# Reading an Acidic Strand: A Nanobody Against a 4-Vinyl Reductase

A glutamate on an exposed strand, with a proline on one side and a valine on the other, is the most distinctive feature of this site. It offers a negative charge in otherwise greasy surroundings, so a binder must satisfy both. The target is a 4-vinyl reductase from a Clostridia bacterium, possibly one domain of it.

Target sequence: MGGRSVTAVVGREIGKSLGCMTVEDFLKVLLDLKIGMPEVVEKSERKIVIQLHDCMVCDGMDDVGEMVCDLEGAIIEGALASILNRPVSVKETQCNCNGDGVCEFTATIR

The binder is a nanobody, a single antibody domain that reads its target mainly through three loops.

Starting binder: QVQLVESGGGLVQAGDSLRLACAASGITFRIYPMGWFRQAPGKEREYIARISWSSRNIYYADSVKGRYTISRDNAKNTAYLQMNSLKPEDTANYYCAAGIVFLPDDEESSFDYWGQGTQVTVSS

In silico complex, binder last:
């Protein structure tokens, strides 16, 4: 069992435990917790794309950065699943730690 | 209590420029995309510009593209609309709006908060 499995379980429980009722509330919580500066750049019935600016994610050379990205993705997954009351799968579709510090997560809603 | 307050409107002549400002309070401004709409007398409201909180995504309606520039200053909680080469057909009440940034079919439904509007009148 790899660290990604534990991170996913922990992250989803954190996301659920936030108790957010709307995507807007969730974005405010991300900002307040200083996880990053969130922006919803796409939203449809089956897809939500969230960027986190000024995120703590490092490039692929840093194991701590990779684990933070996985945790952030899992938190988003748990929170959105709770908000939408539907299964949600999140994956990181961009990670750009140099300069901008932008990480992008794509949530697929089933 | 959320407030969006537009300012900078007025009476100008064709060819003039105006800069509208939209001051926001009661929201976490930096996570909200901002948009501008306008409504001429007897016409439906027109969606004319939008800027994401990061300024990475900007939209302009064809009717204003090349003449209007949307911008924002997150430190001042303010969005701006620079309007150049104004024409009499630009006469309208201008509204700013804030909401979560989406690429939806219905642009008005993407905005949760609206200002009261500021009047721009362009004489020939």
């Amino acid at each position: 069992m790899g660290g990604r499995s534990v991170t996913a379980v922990v992250g989803r429980e954190i996301g659920k435990s936030l108790g957010c009722m709307t995507v807007e509330d969730f974005l405010k919580v991300l900002l307040d917790l200083k996880i990053g500066m969130p922006e919803v750049v796409e939203k449809s019935e089956r897809k939500i794309v969230i960027q986190l600016h000024d995120c703590m994610v490092c490039d692929g050379m840093d194991d701590v950065g990779e684990m933070v990205c996985d945790l952030e993705g899992a938190i988003i997954e748990g929170a959105l699943a709770s908000i939408l009351n539907r299964p949600v799968s999140v994956k990181e579709t961009q990670c750009n730690c140099n300069g901008d510090g932008v990480c992008e997560f794509t949530a697929t809603i089933r | 209590q959320v407030q969006l307050v537009e300012s900078g409107g007025g009476l100008v002549q064709a060819g003039d420029s105006l800069r509208l400002a939209c001051a926001a309070s009661g929201i976490t401004f930096r996570i909200y995309p901002m948009g501008w709409f306008r409504q001429a007398p007897g016409k439906e409201r027109e969606y004319i510009a939008r800027i994401s909180w990061s300024s990475r995504n900007i939209y302009y309606a064809d009717s204003v593209k090349g003449r209007y520039t949307i911008s924002r200053d997150n430190a001042k909680n303010t969005a701006y609309l620079q309007m150049n080469s104004l024409k009499p057909e630009d006469t309208a009440n201008y509204y700013c709006a804030a909401g979560i940034v989406f690429l939806p079919d219905d642009e008005e439904s993407s905005f949760d908060y609206w200002g009261q509007g500021t009047q721009v009148t362009v004489s020939s």

## The target surface and the starting binder

The glutamate is Glu39, on the strand running from Met37 to Lys43. Beside it lies a helix carrying Val23, Glu24, Leu27, Lys28 and Leu31. Binder residues are numbered sequentially along the chain shown. Structures and outcomes alike are computed: each result is a predicted change in binding, not a measured one. The starting binder, the first reference, could not be placed on the target with confidence, so its contacts are left unassigned.

## The tips of the three loops

Round 1 combined R30E in the binder's first loop with Y113S near the end of its third. Neither original residue had a reliable contact. The double mutant is expected to be a weaker binder, so the reference stayed. Its own placement was uncertain too, but a carboxylate at position 30 may be a poor match for greasy residues such as the target's Leu31 and Met37.

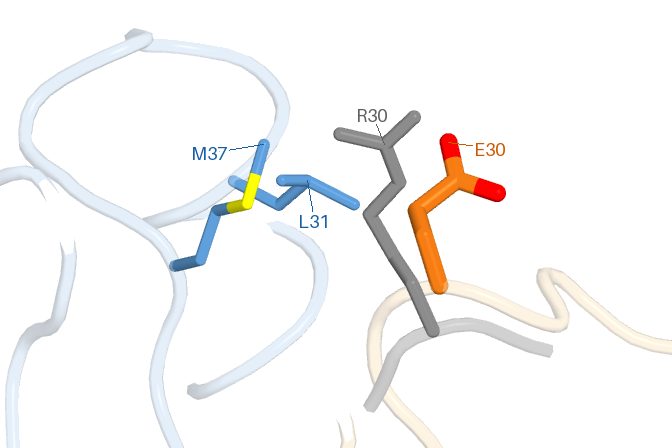
Close-up of R30E near the target's Leu31 and Met37, with the old side chain in gray, the new one in orange and the target in blue. Here and below, any dashes link polar atoms that lie close in one sampled model; a bond that most other predictions lack is treated as absent in the text.

Round 2 paired S52R in the second loop with I100M in the third, again with no dependable contacts beforehand. The pair ranks lower than the reference and was not kept. Methionine is still hydrophobic and arginine adds length and charge, but without a reliable placement the drop cannot be assigned to either.

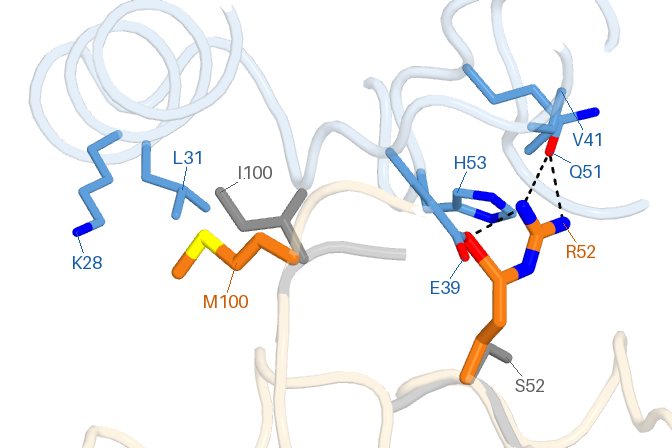
Close-up of S52R and I100M, the old binder laid onto the new pose, with the target's Lys28, Leu31, Glu39, Val41, Gln51 and His53.

Round 3 brought I31F in the first loop and S54N in the second. What Ile31 and Ser54 touched was unknown. Predicted affinity decreases, and the reference was unchanged. Both new side chains are larger, which may have crowded the surface, though no trustworthy contacts support or refute that.

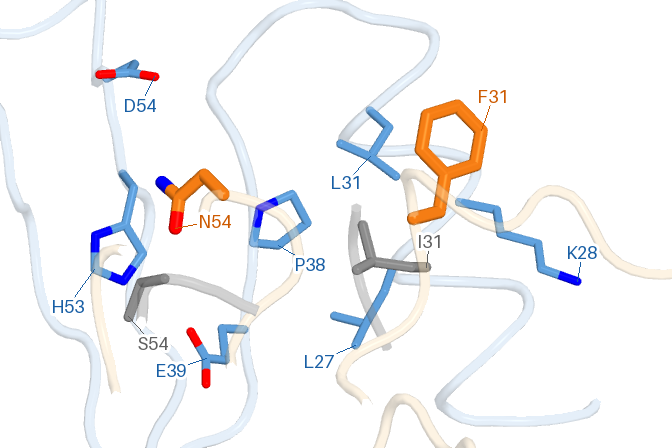
Close-up of I31F and S54N, with the target's Leu27, Lys28, Leu31, Pro38, Glu39, His53 and Asp54.

In round 4, Y32L altered the first loop and F102G the third; the contacts of both aromatic residues were still unresolved. This version is expected to be a weaker binder and was set aside. Two aromatic rings disappeared at once, a plausible loss of bulk, but the round cannot say which mattered.

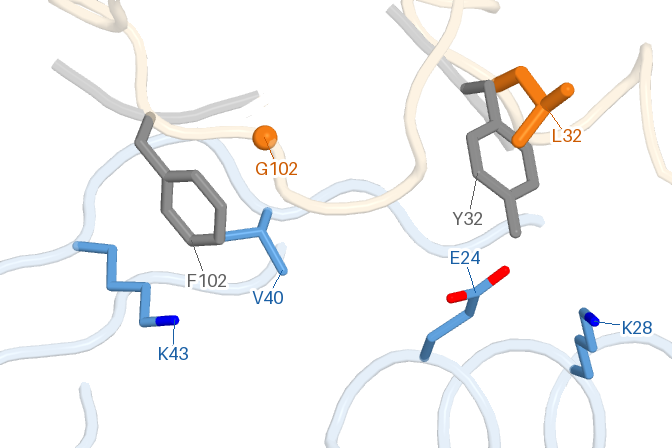
Close-up of Y32L and F102G, with the target's Glu24, Lys28, Val40 and Lys43.

Round 5 joined I31R in the first loop to W53Q in the second, both at positions without assigned contacts. The result ranks level with the reference, which was retained. Here the new residues could be placed: Arg31 packed against the target's Met37, while Gln53 lay against Glu39 and hydrogen-bonded to it through its own backbone. That bond does not depend on glutamine's side chain, so it is weak evidence for the substitution.

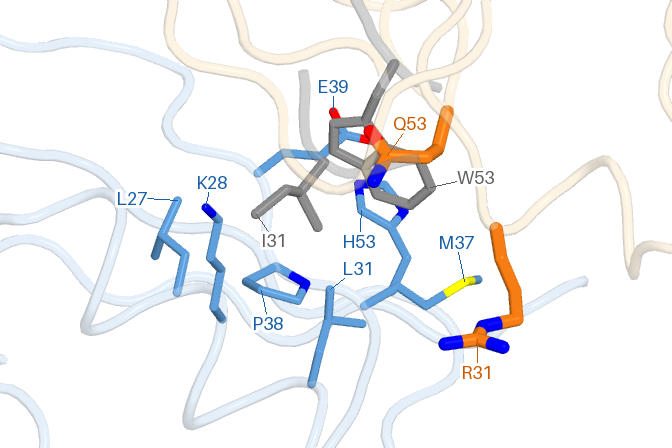
Close-up of I31R and W53Q, with the target's Leu27, Lys28, Leu31, Met37, Pro38, Glu39 and His53.

Round 6 introduced S54R in the second loop and F102E in the third, with no prior contacts to compare. The pair ranks lower, leaving the reference in place. Exchanging an aromatic ring for a charged carboxylate at 102 may have hurt, but the arginine came with it, and neither new residue was placed reliably.

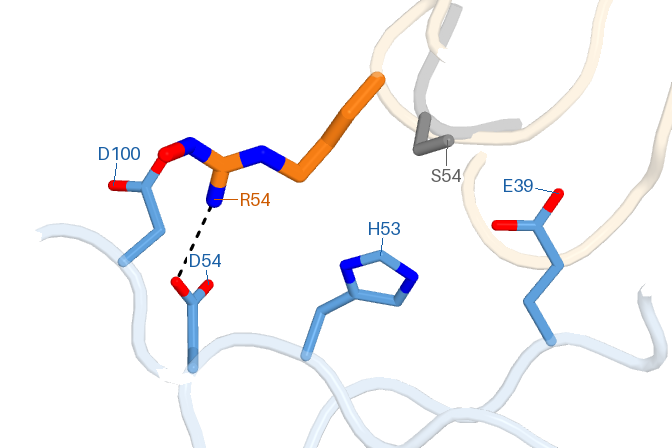
Close-up of S54R, with the target's Glu39, His53, Asp54 and Asp100.

Round 7 tested a single mutation, R56W, toward the far side of the second loop. Arg56 had no assigned partner. Predicted affinity is essentially unchanged, and the reference was kept. A positive charge gave way to a large aromatic ring without visible gain or loss, and the uncertain placement offers no explanation.

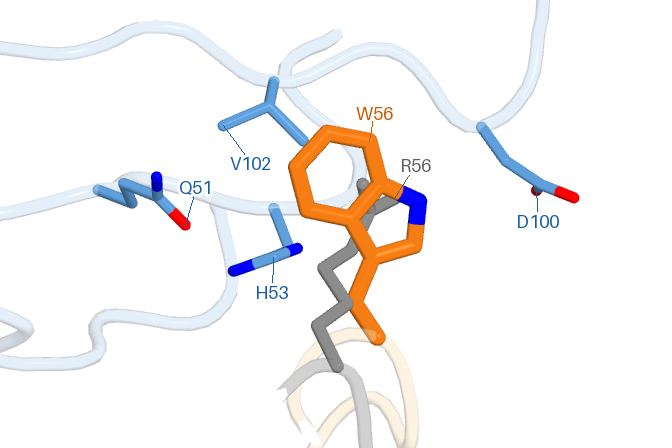
Close-up of R56W, with the target's Gln51, His53, Asp100 and Val102.

Round 8 returned to that position with R56Y, alongside S52V, also in the second loop. The contacts of Arg56 and Ser52 remained unknown. The double mutant is expected to bind about as well as the reference and did not replace it. The new contacts were equally unclear, so opposing effects could be hidden in the tie.

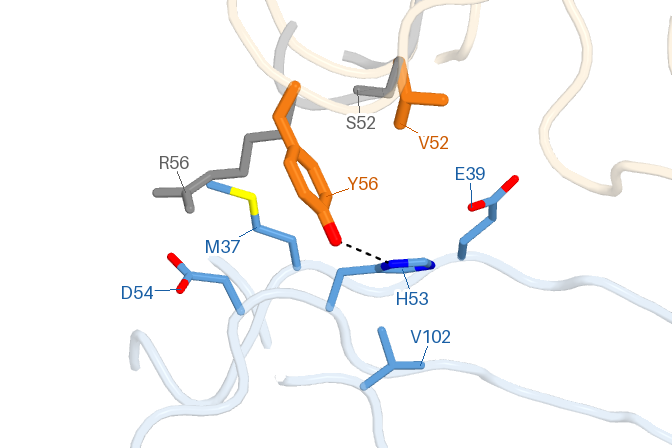
Close-up of S52V and R56Y, the old binder laid onto the new pose, with the target's Met37, Glu39, His53, Asp54 and Val102.

Round 9 combined I31V, a slight trimming of the first loop, with F102E in the third. Neither original side chain had a dependable partner. The variant ranks lower and was dropped. As in round 6, glutamate replaced the aromatic ring at 102, a possible cause, although the smaller residue at 31 may also have contributed.

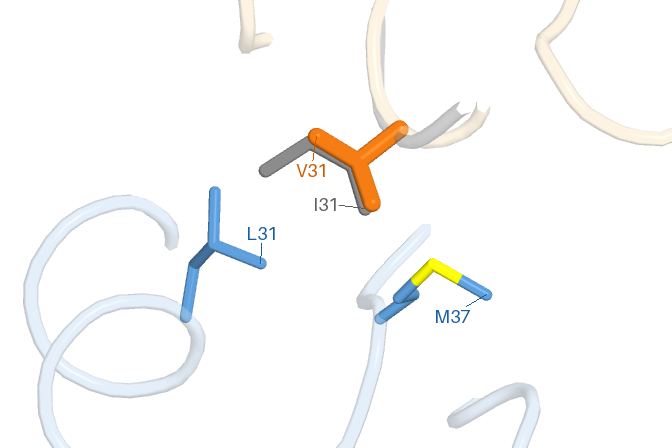
Close-up of I31V, the old binder laid onto the new pose, with the target's Leu31 and Met37.

Round 10 placed two arginines, Y32R in the first loop and S54R in the second, where contacts were still unassigned. Predicted affinity decreases, so the reference stood. The target has acidic residues nearby, yet added positive charge did not help this pair; losing the aromatic ring at 32 is one possible reason.

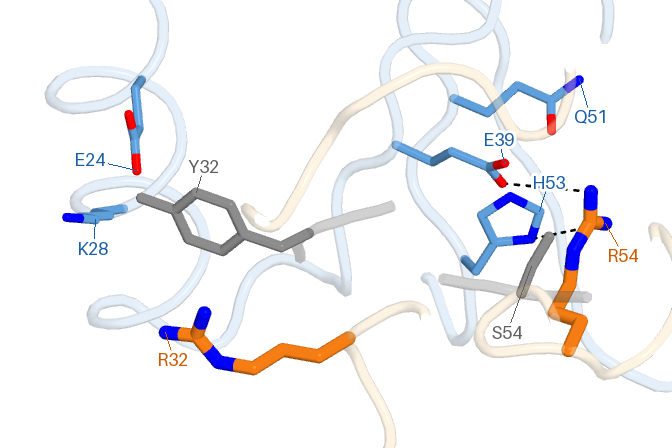
Close-up of Y32R and S54R, with the target's Glu24, Lys28, Glu39, Gln51 and His53.

## The first and second loops beside the strand

Round 11 combined R30L in the first loop with S52N in the second. Arg30 and Ser52 had no reliable contacts in the reference. This double mutant is expected to be a far stronger binder, and it became the new reference. The binder could now be placed: Leu30 packed against the target's Leu31 and Met37, and Asn52 hydrogen-bonded to Glu39. Greasy against greasy and polar against charged are both sensible matches, but the two mutations share the credit.

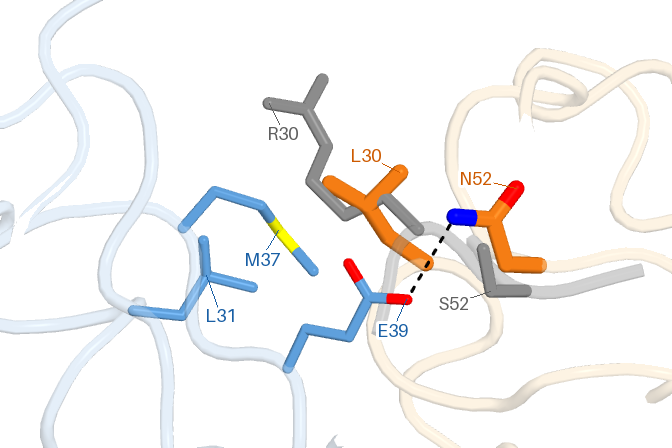
Close-up of R30L and S52N, with the target's Leu31, Met37 and Glu39.

Round 12 made N57R at the end of the second loop. Asn57 had no steady contact with the target. The mutant ranks about level, so the reference was not replaced. Arg57 did form a salt bridge with the target's Glu39 and a hydrogen bond to its Gln51. The cost of drawing a charged side chain out of water may have offset those contacts.

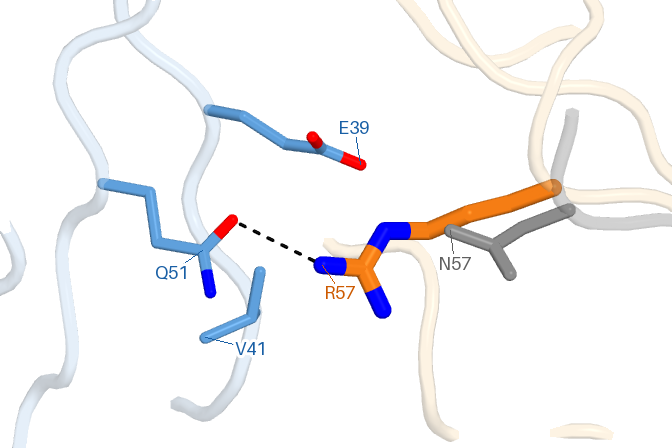
Close-up of N57R, with the target's Glu39, Val41 and Gln51.

## The third loop along the strand

Round 13 paired N57H in the second loop with I100R in the third. Asn57 touched nothing steadily, whereas Ile100 packed against the target's Val23, Glu24 and Leu27. The variant is expected to be a much weaker binder, and the reference was retained. Its placement was no longer dependable. Putting a charge where isoleucine had met a largely greasy patch is a likely problem, although N57H was not tested separately.

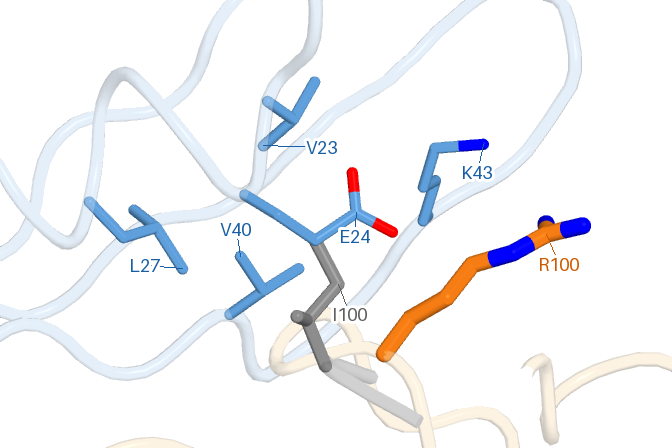
Close-up of I100R, the variant laid onto the earlier design's pose, with the target's Val23, Glu24, Leu27, Val40 and Lys43.

Round 14 changed only F102L, in the middle of the third loop. Phe102 and the target's Val40 were joined by a hydrogen bond between their backbones. Predicted affinity decreases sharply; the reference remained. Leu102 kept only faint contact with Val40 and Val41, and the backbone bond was gone. So were Ile31's packing on Met37 and Val101's on Val40. Phenylalanine's aromatic bulk may help hold the loop in place, since its replacement disturbed neighboring contacts as well.

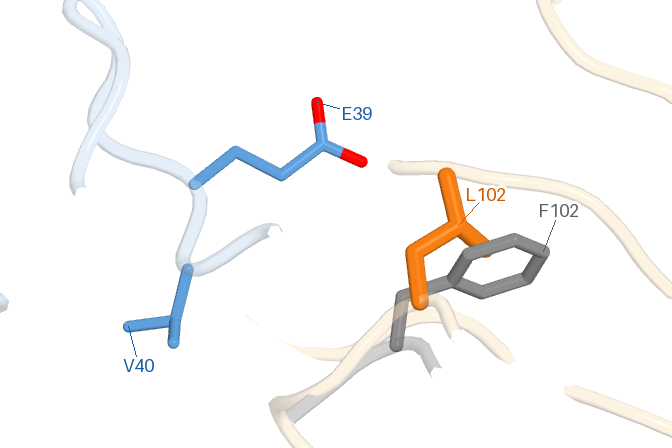
Close-up of F102L, with the target's Glu39 and Val40.

Round 15 tried E107D, farther along the third loop, where Glu107 had no steady target contact. The mutant ranks about the same and was not carried forward. Asp107 made no steady contact either. The change shortens an acidic side chain that appears to sit away from the interface, which fits the flat result.

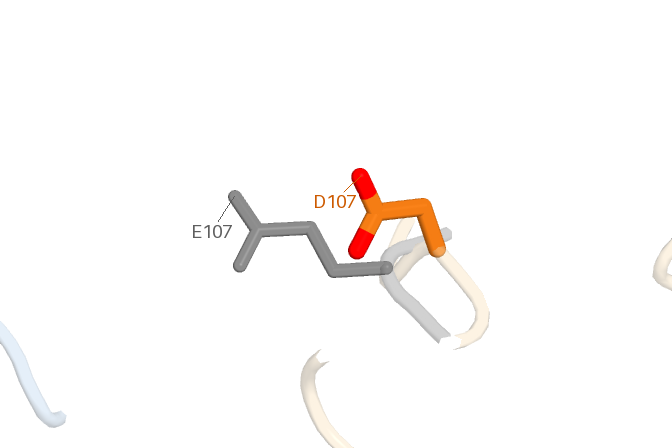
Close-up of E107D, where no target residue is close enough to be drawn.

## Position 32 and the helix

Round 16 made Y32F in the first loop. Tyr32 packed against Glu24 on the target's helix. The mutant is expected to be a stronger binder and became the reference. Phe32 kept the same packing, while the binder's Tyr113 now packed against Glu24 too. That added contact may account for the gain; the contact at 32 itself looks unchanged.

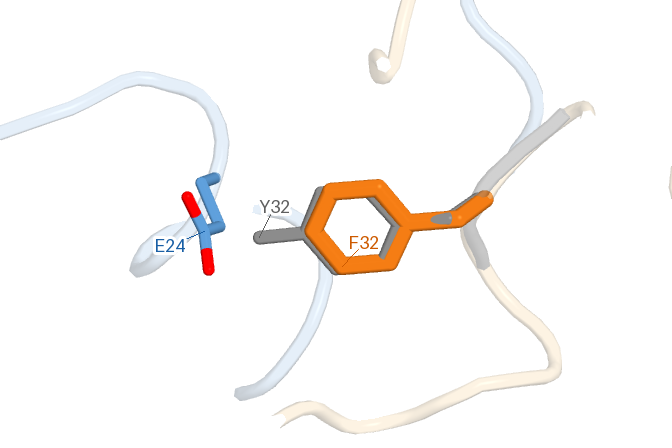
Close-up of Y32F, with the target's Glu24.

Round 17 combined F32M with F102S. Phe32 packed on the target's Glu24, and Phe102 shared its backbone bond with Val40. The pair ranks far lower, and the reference was kept. Met32 only grazed Glu24. Ser102 retained the backbone pairing, packed on and hydrogen-bonded to Glu39, and made a side-chain bond to Val40's backbone. Leu103 also gained packing and a backbone bond at Val41, but Ile31 lost Met37 and Val101 lost Val40. Loss of two aromatic rings may outweigh the new polar contacts, though their shares cannot be separated.

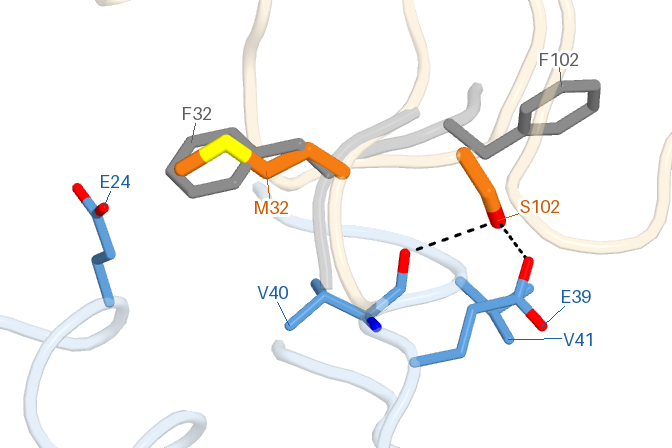
Close-up of F32M and F102S, with the target's Glu24, Glu39, Val40 and Val41.

Round 18 joined F32H to L103G in the third loop. Phe32 packed on the target's Glu24; Leu103 made only slight contact with Val41. Predicted affinity increases, and this design became the reference. His32 kept the packing and added a hydrogen bond to Glu24, Gly103 still touched Val41 lightly, and Ile31 gained packing on Lys28. Ile100 lost Leu27, while the binder's Asp112 no longer sat close to the like-charged Glu24. Histidine offers both a ring and polarity, a plausible fit to glutamate, but L103G may share the credit.

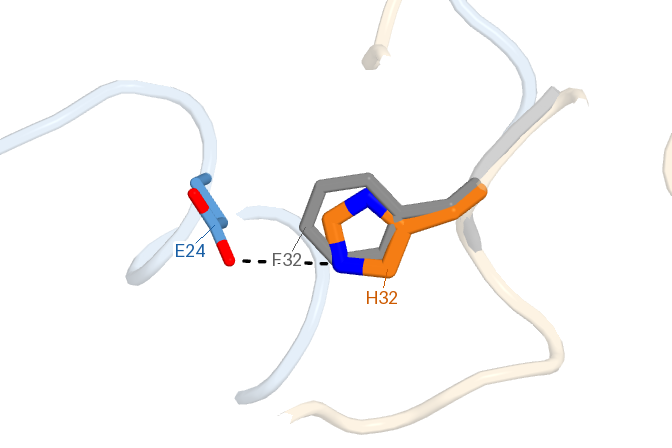
Close-up of F32H, with the target's Glu24.

## The outer rim

Round 19 put N57R and E107D together, at two positions without steady target contacts. The combination ranks about level with the reference and was not adopted. Arg57 again formed a salt bridge with the target's Glu39, and Asp107 again touched nothing steadily. As in round 12, the gain in charge pairing may have been offset by the cost of giving up water.

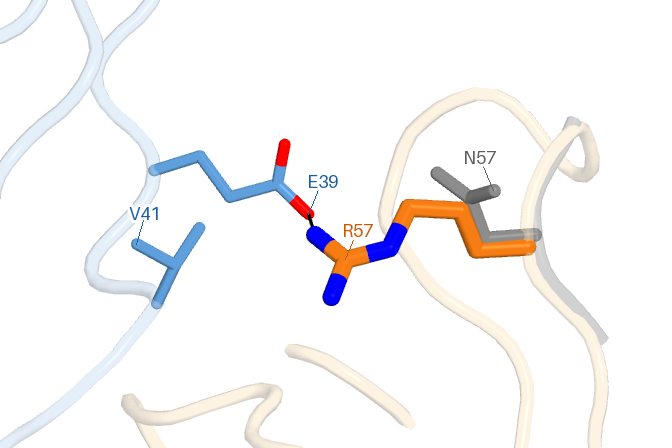
Close-up of N57R, with the target's Glu39 and Val41.

The overall best design is therefore the one from round 18, carrying R30L, S52N, Y32H and L103G. It is expected to be a far stronger binder than the start, and its modelled interface is confident.

Final binder: QVQLVESGGGLVQAGDSLRLACAASGITFLIHPMGWFRQAPGKEREYIARINWSSRNIYYADSVKGRYTISRDNAKNTAYLQMNSLKPEDTANYYCAAGIVFGPDDEESSFDYWGQGTQVTVSS

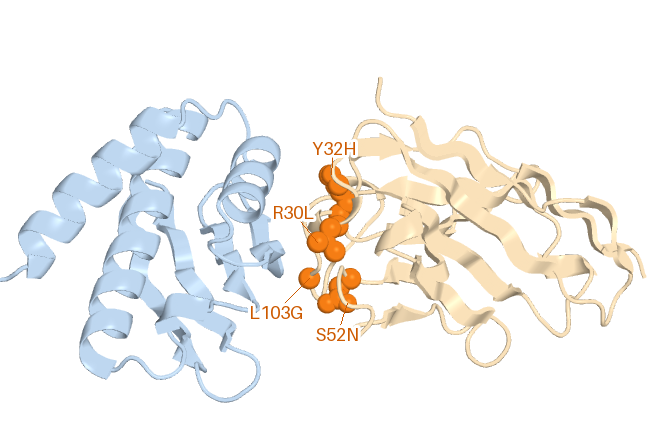
The whole final complex, with the target in pale blue, the binder in pale orange and the side chains that differ from the start as orange spheres.

## What this target wants from a binder

The predictions favor greasy side chains over the target's Leu31 and Met37. Leu30 and Ile31 fill that role, and Trp53 packs nearby on Met37, Glu39 and His53. Glu39 is best met by a compact polar residue: Asn52 bonds to it, though its benefit was never separated from Leu30's.

Against Glu24, position 32 favors an aromatic ring, with histidine adding a hydrogen bond. Leucine, arginine and methionine all fared worse there, but always alongside another mutation. Tyr113 adds support on the same glutamate.

In the third loop, Ile100 and Val101 pack along the helix and strand, while Phe102 pairs with Val40 through its backbone. Phenylalanine is the safest choice at 102: leucine alone was predicted to cost a great deal, and glycine, glutamate and serine each appeared in weaker pairs. A charge at 100 is best avoided, with the caution that arginine was tested only in company.

Arg56 forms a salt bridge with Asp100 in the final model, yet earlier replacements were neutral before the binder could be placed reliably, so its value is unsettled. Positions 57 and 107 offer little: even a salt bridge from Arg57 to Glu39 brought no predicted gain. The computed lesson is to secure the greasy contacts and the third loop's aromatic anchor, then match each glutamate with a well-placed polar partner instead of simply adding charge.